# Nanobody mutations against a STAS/SEC14 domain-containing protein

The surface this nanobody covers on its target, a STAS/SEC14 domain-containing protein, is largely hydrophobic, formed by helices, loops and strands rich in aromatic and aliphatic side chains. Every structure and binding effect described here comes from computation, not measurement.

Target: MIALIEGLPPGTLGFRAHGQVTAEDYENIVVPDVEAAFALNRKLRLLYVTADDFTGFDPGAMWDDAKLSLRHFSGWDRVALVTDVVWLRGTAMAFSFAIPAQFRLFHGADIEEATRWITAP

Starting nanobody: QVQLVESGGGLVQPGGSLRLSCAASRSISNVIFIGWYRQAPGKERESVASHLPFFPTFYADSVKGRFTISRDNAKNTVYLQMNSLKPEDTAVYYCTTAEQGREELSWGQGTQVTVSS

Predicted structure:
Amino acid sequence: MIALIEGLPPGTLGFRAHGQVTAEDYENIVVPDVEAAFALNRKLRLLYVTADDFTGFDPGAMWDDAKLSLRHFSGWDRVALVTDVVWLRGTAMAFSFAIPAQFRLFHGADIEEATRWITAP
Amino acid sequence: QVQLVESGGGLVQPGGSLRLSCAASRSISNVIFIGWYRQAPGKERESVASHLPFFPTFYADSVKGRFTISRDNAKNTVYLQMNSLKPEDTAVYYCTTAEQGREELSWGQGTQVTVSS
């Protein structure tokens, strides 16, 4: 399940992942919100947070976001992942070293720091 | 851990296309991270493309718009489609994956791509 994080400034999107994240979550919640935001903003920032009950991703969902991300890749200014999930952090560190200027990884305890970074000028 | 074998490299003229394949020893349906890296002679390994679910797919600036990462779960294979190839793309290309629930990356042994007239 994906829930929206409210109270973020225009051009910054926030998603909180609960339980298993499915293709339906991506198609019905993430994609429409991202597309609507790009209609109003040249650049977007993303705050992604795993909740305590997060268990992983539905494998069938994983490829549709690659097409969306490719279409809008130059439009992503900053992306923050906030998670204490060990296997996800290890995987994300490989990703963050590839693109350190655009992506940062935070522990759950550092969500306020992540929010400050993602919303900073 | 999953074993990865790259193929599809070779000699190609500038402007040509290649599709690299990365065959996995078992199902990739639970793979959440897919990366393609390359290393040219005398240079450090660099990320070419990286994908993590529900995040923007990264492409290096030098390949953006020309390369596309993909996968086919039925064939247990990850792909890198390379179009409009340039001599600067000459390198050994490596795929890497991570399964959800596992911390360690799996790496292939690489496939040579040579772009030359």

Numbering is sequential along each chain rather than by an antibody scheme. Mutations are always in the binder, and each design is compared with the parent, the best design so far.

## Ser29→Gly, Tyr59→Arg, Gln100→Tyr, Gly101→Leu

Problem: What do these mutations across all three CDR loops do?

Solution: They bring a large predicted loss, with no reliable pose. In the parent, binder Gln100 hydrogen-bonds to the target's Phe57 backbone and, with Gly101, lies near target Trp87. Bulkier replacements may crowd that spot, but Ser29 and Tyr59, beside target Pro59 and Leu70 respectively, change too.

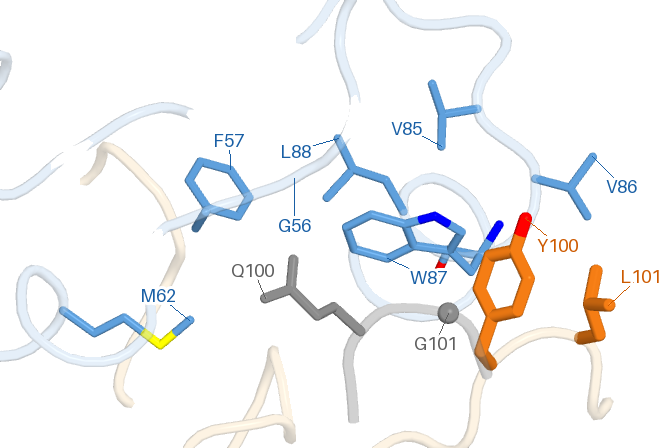
Gln100→Tyr and Gly101→Leu on the parent's pose near target Phe57 and Trp87, with old side chains gray, new ones orange and target residues blue. Throughout, dashed lines are the polar contacts of just the one model drawn; the text goes by what most predictions agree on, which may be fewer bonds.

## Phe58→Leu

Problem: Does CDR2 need a ring at position 58?

Solution: Leucine is predicted to be tolerated, and the parent stays. The side chain trades target Ala98 and Ile99 for Phe95 and Phe103, apparently exchanging one hydrophobic contact patch for an equivalent one.

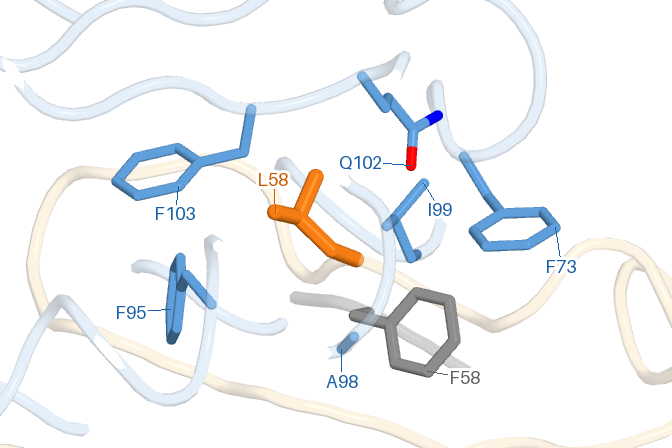
Phe58→Leu near target Phe95, Ala98, Ile99 and Phe103.

## Val31→Ile, Phe54→Trp, Phe58→Trp, Ala98→Thr

Problem: How do four larger side chains fare together?

Solution: The design ranks about level with the parent, which is kept. The pose shifts: binder Trp54 reaches target Val79, Leu81 and Phe103, while binder Phe55 loses Tyr48 and Leu81. Binder Trp58 hydrogen-bonds to the target's Ala98 backbone, and positions 31 and 98 keep their partners. Gains and losses may cancel.

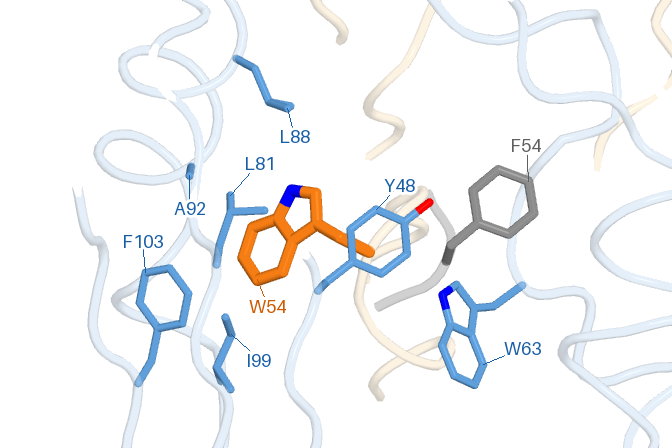
Phe54→Trp among target Tyr48, Leu81, Ile99 and Phe103.

## Gln100→Leu

Problem: Can leucine replace this CDR3 glutamine?

Solution: The mutation is predicted to be severely damaging, and no dependable pose emerges. Leucine cannot make glutamine's hydrogen bond to the target's Phe57 backbone. This site beside target Trp87 may prefer a long side chain with a polar tip.

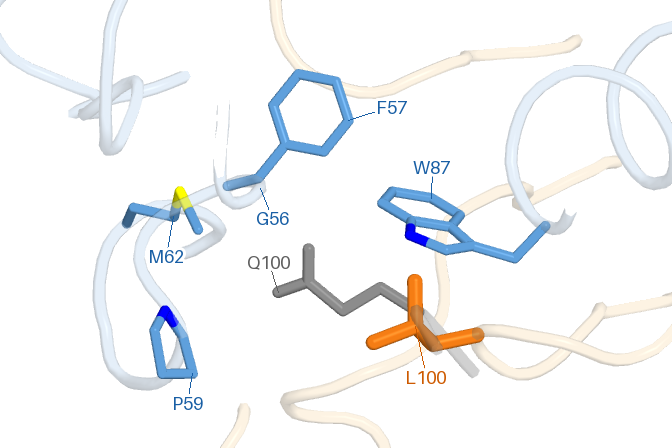
Gln100→Leu near target Phe57, Met62 and Trp87.

## Tyr59→Phe

Problem: What follows from removing this CDR2 hydroxyl?

Solution: The model sees essentially no change, so the parent stands. Tyrosine rests against target Leu70, whereas phenylalanine finds no lasting partner, suggesting that this contact contributes little.

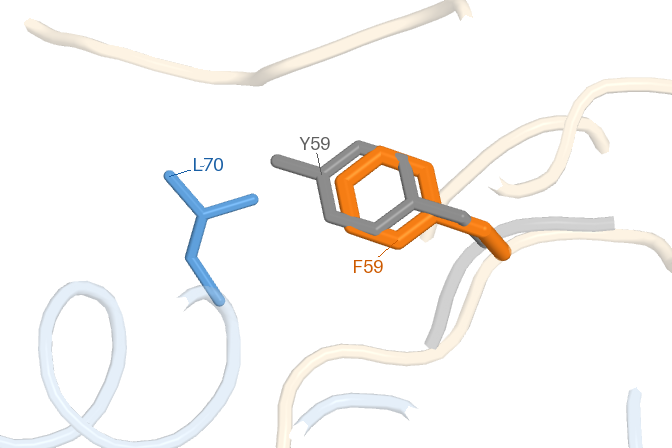
Tyr59→Phe beside target Leu70.

## Ile34→Met

Problem: How does a more flexible side chain fare here in CDR1?

Solution: It is predicted to be tolerated, without displacing the parent. Isoleucine's contact with target Trp63 disappears with methionine and seems dispensable.

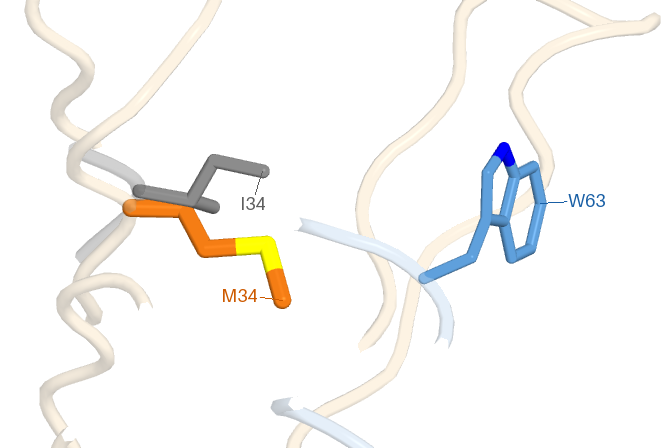
Ile34→Met beside target Trp63.

## Phe55→Leu

Problem: What happens when this CDR2 ring becomes aliphatic?

Solution: The result is a predicted gain, and this design becomes the parent. Phenylalanine contacts target Tyr48, Val79, Leu81 and Phe103; leucine sits against Phe95 and Phe103. Neighbouring binder Phe54 leaves target Val21 and reaches Leu81 and Leu88. The smaller side chain may let the loop settle better into the hydrophobic pocket.

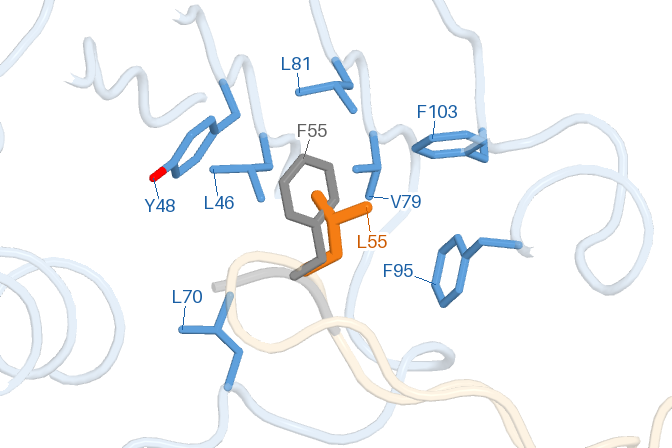
Phe55→Leu among target Tyr48, Leu81, Phe95 and Phe103.

## Ile28→Met, Ser50→Asp, Arg102→Trp, Leu105→Trp

Problem: What do two tryptophans, an aspartate and a methionine do together?

Solution: The design ranks far lower and cannot be placed reliably. Binder Ser50 lies against target Phe95, an unpromising place for a charge. The tryptophans could also crowd target Trp87, Thr91 and Ala94, while Ile28 has no steady contact to lose. No single cause is isolated.

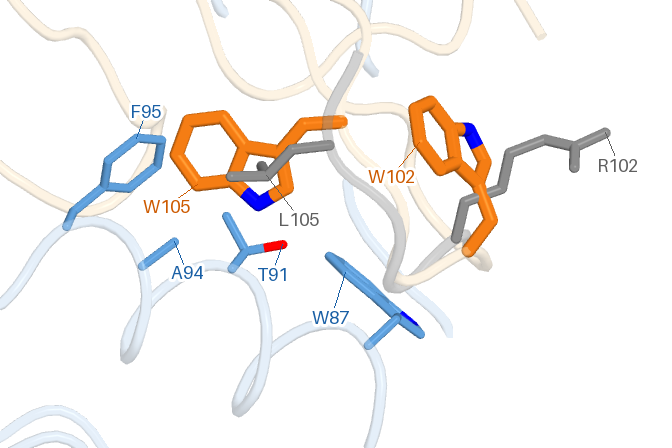
Leu105→Trp and Arg102→Trp near target Trp87, Thr91 and Ala94.

## Ser29→Thr, Phe33→Leu, Pro53→Ala, Gln100→Arg

Problem: How does the parent respond to these changes in all three loops?

Solution: They are predicted to be advantageous, and all four are carried forward. The pose shifts. Binder Leu33 keeps the ring's contacts with target Thr91, Ala94 and Phe95, while Thr29 has no steady partner. Binder Ala53 meets target Phe57 and forms a backbone-to-backbone hydrogen bond with Trp63, plausibly because replacing proline frees an amide NH. Binder Arg100 stays against target Trp87 without glutamine's hydrogen bond, so that bond is not essential here. The credit belongs to the set.

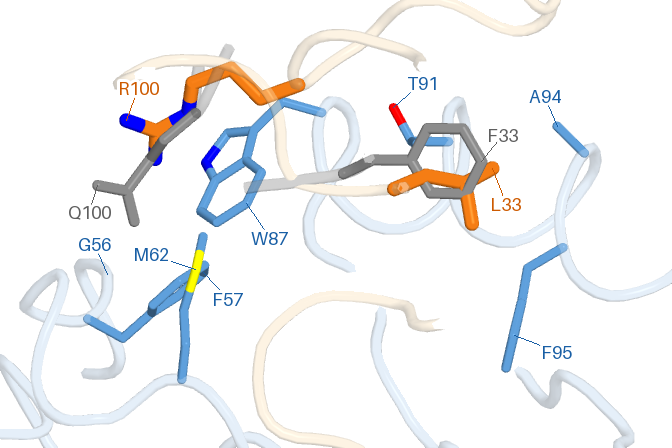
Phe33→Leu and Gln100→Arg near target Trp87, Thr91 and Phe95.

## Leu52→Ile, Leu55→Arg, Ala98→Gly, Gly101→Lys

Problem: What comes of two positive charges alongside two subtler changes?

Solution: By the model, this design is much less likely to bind, and its pose is uncertain. In the current parent, binder Leu55 nestles among target Tyr48, Val79, Leu81 and Phe103, where arginine would probably bury a charge. Lysine might disturb the backbone bonds from binder Gly101 to target Trp87 and Thr91. The other mutations may also contribute.

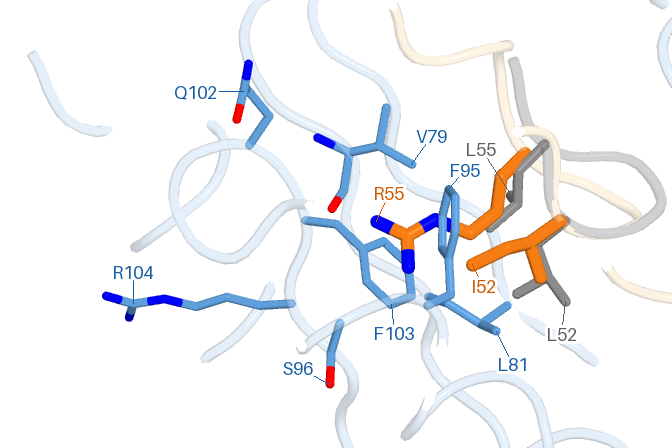
Leu55→Arg and Leu52→Ile on the parent's pose near target Val79, Leu81 and Phe95.

## Leu33→Arg, Leu55→Met, Arg102→Asn, Glu103→Gln

Problem: What if CDR1 gains a charge, CDR3 loses two and CDR2 takes a methionine?

Solution: A large predicted loss follows, without a trustworthy pose. Arginine at binder position 33 would face target Ala94 and Phe95, which offer no countercharge. That is a plausible cause, but inseparable from methionine in the pocket and the CDR3 changes beside target Gly90 and Thr91.

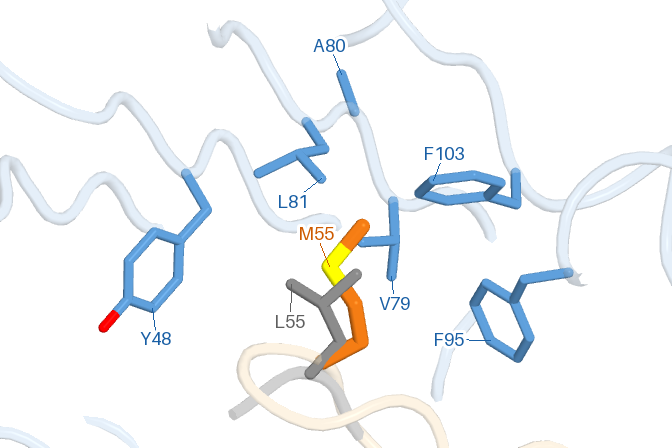
Leu55→Met on the parent's pose near target Tyr48, Leu81 and Phe103.

## Pro56→Ala, Glu99→Gly, Gly101→Ile, Leu105→Ile

Problem: What is the effect of moving a glycine and removing a proline, along with a leucine swap?

Solution: The combination is predicted to be very damaging, leaving no clear pose. Binder Pro56 fits against target Leu46, Trp63, Trp76 and Val79, while binder Glu99 and Gly101 make backbone hydrogen bonds to Thr91. Altered flexibility could unsettle either loop. Binder Leu105 only grazes target Ala94.

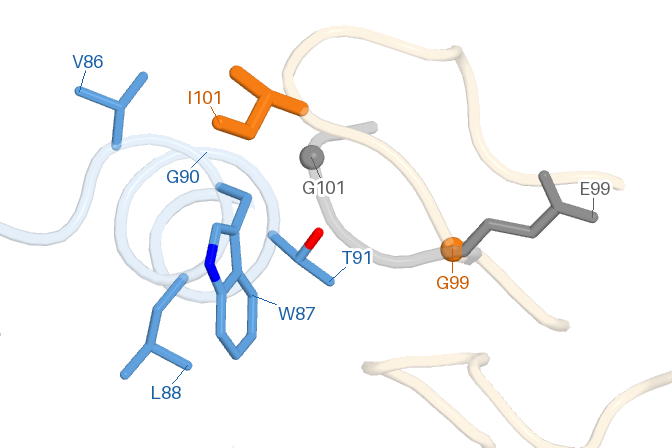
Gly101→Ile and Glu99→Gly on the parent's pose near target Trp87, Gly90 and Thr91.

## Ile32→Val, Leu52→Asp, Leu55→Ile, Leu105→Met

Problem: How do three conservative swaps and an aspartate fare?

Solution: The design ranks far below the parent, with no credible placement. Aspartate would put a charge where binder Leu52 meets target Thr91, Ala92 and Phe95. Trimming binder Ile32, against target Phe57 and Trp87, or reshaping Leu55 could add to the cost.

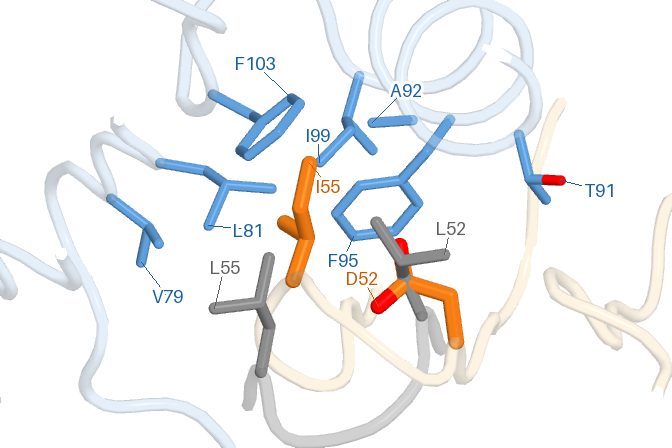
Leu55→Ile and Leu52→Asp on the parent's pose near target Leu81, Ala92 and Phe95.

## Phe54→Glu

Problem: Can an acid stand in for this CDR2 ring?

Solution: Glutamate gives a large predicted loss and no settled pose. Phenylalanine sits among target Tyr48, Phe57, Leu81 and Leu88, so the mutation probably both removes packing and buries an unpaired charge.

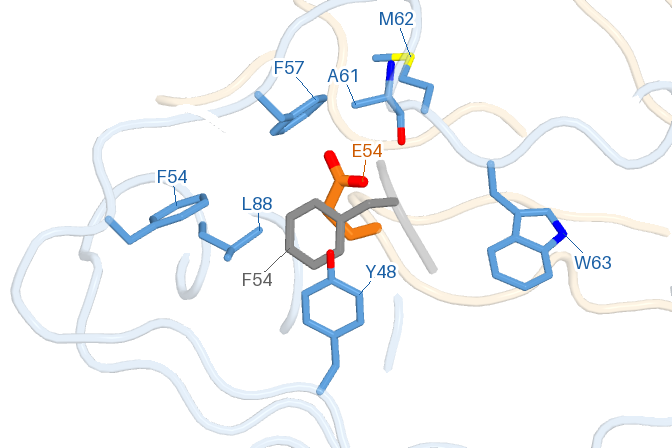
Phe54→Glu on the parent's pose near target Tyr48, Phe57 and Leu88.

## Leu52→Val

Problem: What does a shorter branched side chain do in CDR2?

Solution: The model makes binding far less likely and finds no convincing pose. Valine is still hydrophobic, but may fall short of target Thr91, Ala92 and Phe95, which leucine reaches.

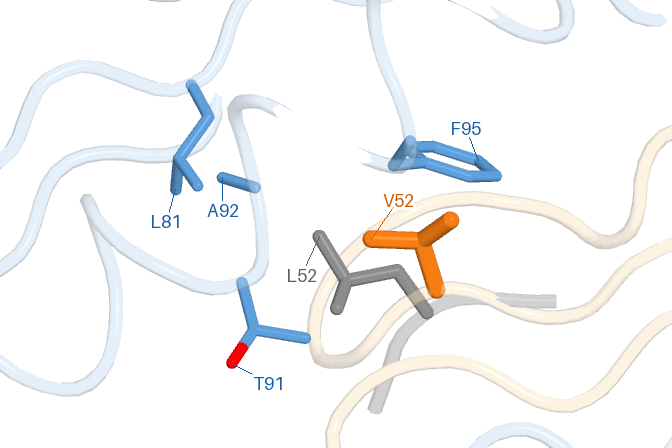
Leu52→Val on the parent's pose near target Thr91, Ala92 and Phe95.

## Pro56→Tyr, Phe58→Tyr, Tyr59→Ala, Arg100→Ser

Problem: What happens with two new tyrosines and two shortened side chains?

Solution: The design ranks much lower, and its pose is unresolved. Tyrosine may not fit proline's niche by target Trp76, and position 58 gains a hydroxyl near target Val79 and Ile99. Binder Tyr59's hydrogen bond to target Asp65 and Arg100's contact with Trp87 would probably go too, so blame cannot be assigned.

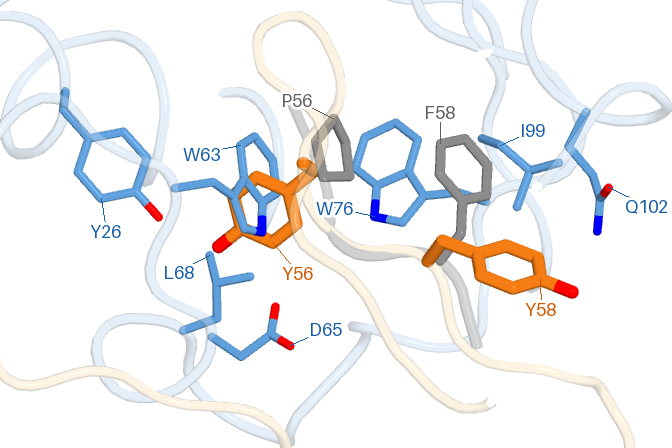
Phe58→Tyr and Pro56→Tyr on the parent's pose near target Trp63, Trp76 and Ile99.

## Leu52→Ala

Problem: How does a lone methyl group fare at position 52?

Solution: Alanine is predicted to be severely damaging, with no reliable pose. Like valine, it probably leaves a gap against target Thr91, Ala92 and Phe95.

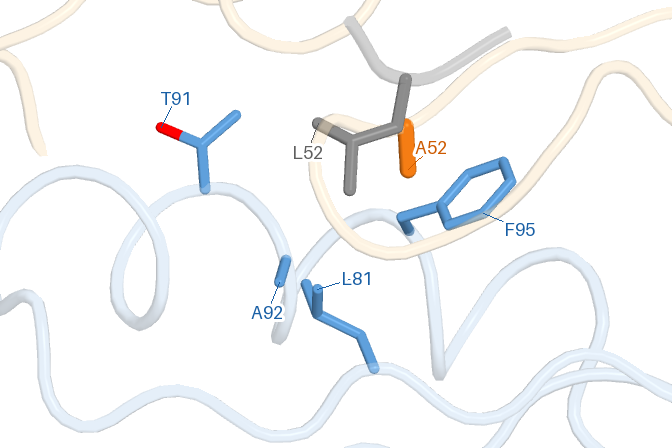
Leu52→Ala on the parent's pose near target Thr91, Ala92 and Phe95.

## Phe54→Trp

Problem: What does tryptophan at position 54 do on its own?

Solution: It produces a large predicted loss and no dependable pose. The space among target Tyr48, Phe57, Leu81 and Leu88 may be too tight. Tryptophan was tolerated earlier, but with other mutations, another parent and a shifted pose, so its fit seems to depend on context.

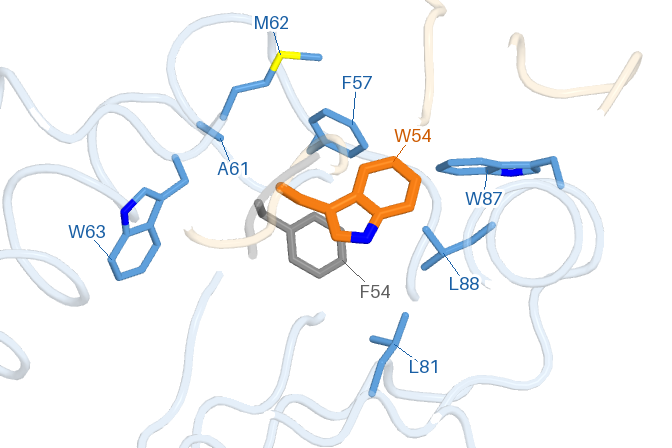
Phe54→Trp on the parent's pose near target Phe57, Leu81 and Leu88.

## The final design

The best design carries Ser29→Thr, Phe33→Leu, Pro53→Ala, Phe55→Leu and Gln100→Arg. It shows a large predicted gain over the start, with a confidently modelled interface.

Final nanobody: QVQLVESGGGLVQPGGSLRLSCAASRSITNVILIGWYRQAPGKERESVASHLAFLPTFYADSVKGRFTISRDNAKNTVYLQMNSLKPEDTAVYYCTTAERGREELSWGQGTQVTVSS

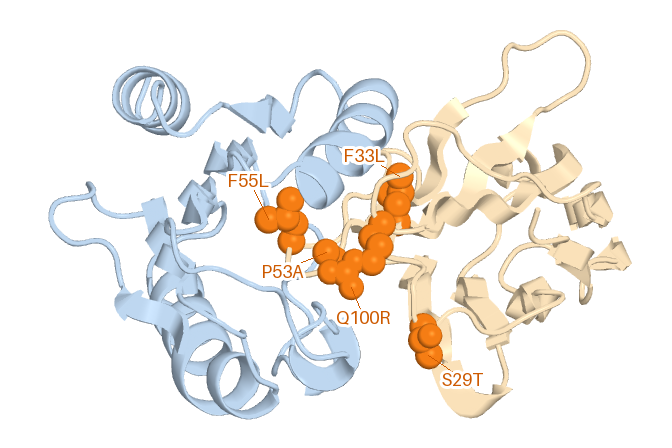
The whole final complex, with the target pale blue, the binder pale orange and side chains that differ from the start as orange spheres.

## What this target wants

The predictions favor a closely fitted hydrophobic CDR2. That means leucine at binder position 52 against target Ala92 and Phe95, phenylalanine at 54 among Tyr48, Phe57, Leu81 and Leu88, and leucine at 55 by Val79 and Phe103. Single mutations support all three choices. Binder Pro56 and a hydrophobic residue at 58 extend this patch.

Around it, the favored design places binder Ile32 and Leu33 against the target helix bearing Thr91, and bonds the Ala53 backbone to target Trp63. CDR3 holds that helix through backbone hydrogen bonds, with Gly101 and a long, polar-tipped residue at 100 beside target Trp87. Apart from position 100, these preferences rest on contacts and grouped mutations.

The predictions argue against shortening binder Leu52, placing leucine at 100, enlarging Phe54 in the final pose, and putting charges into the hydrophobic patch.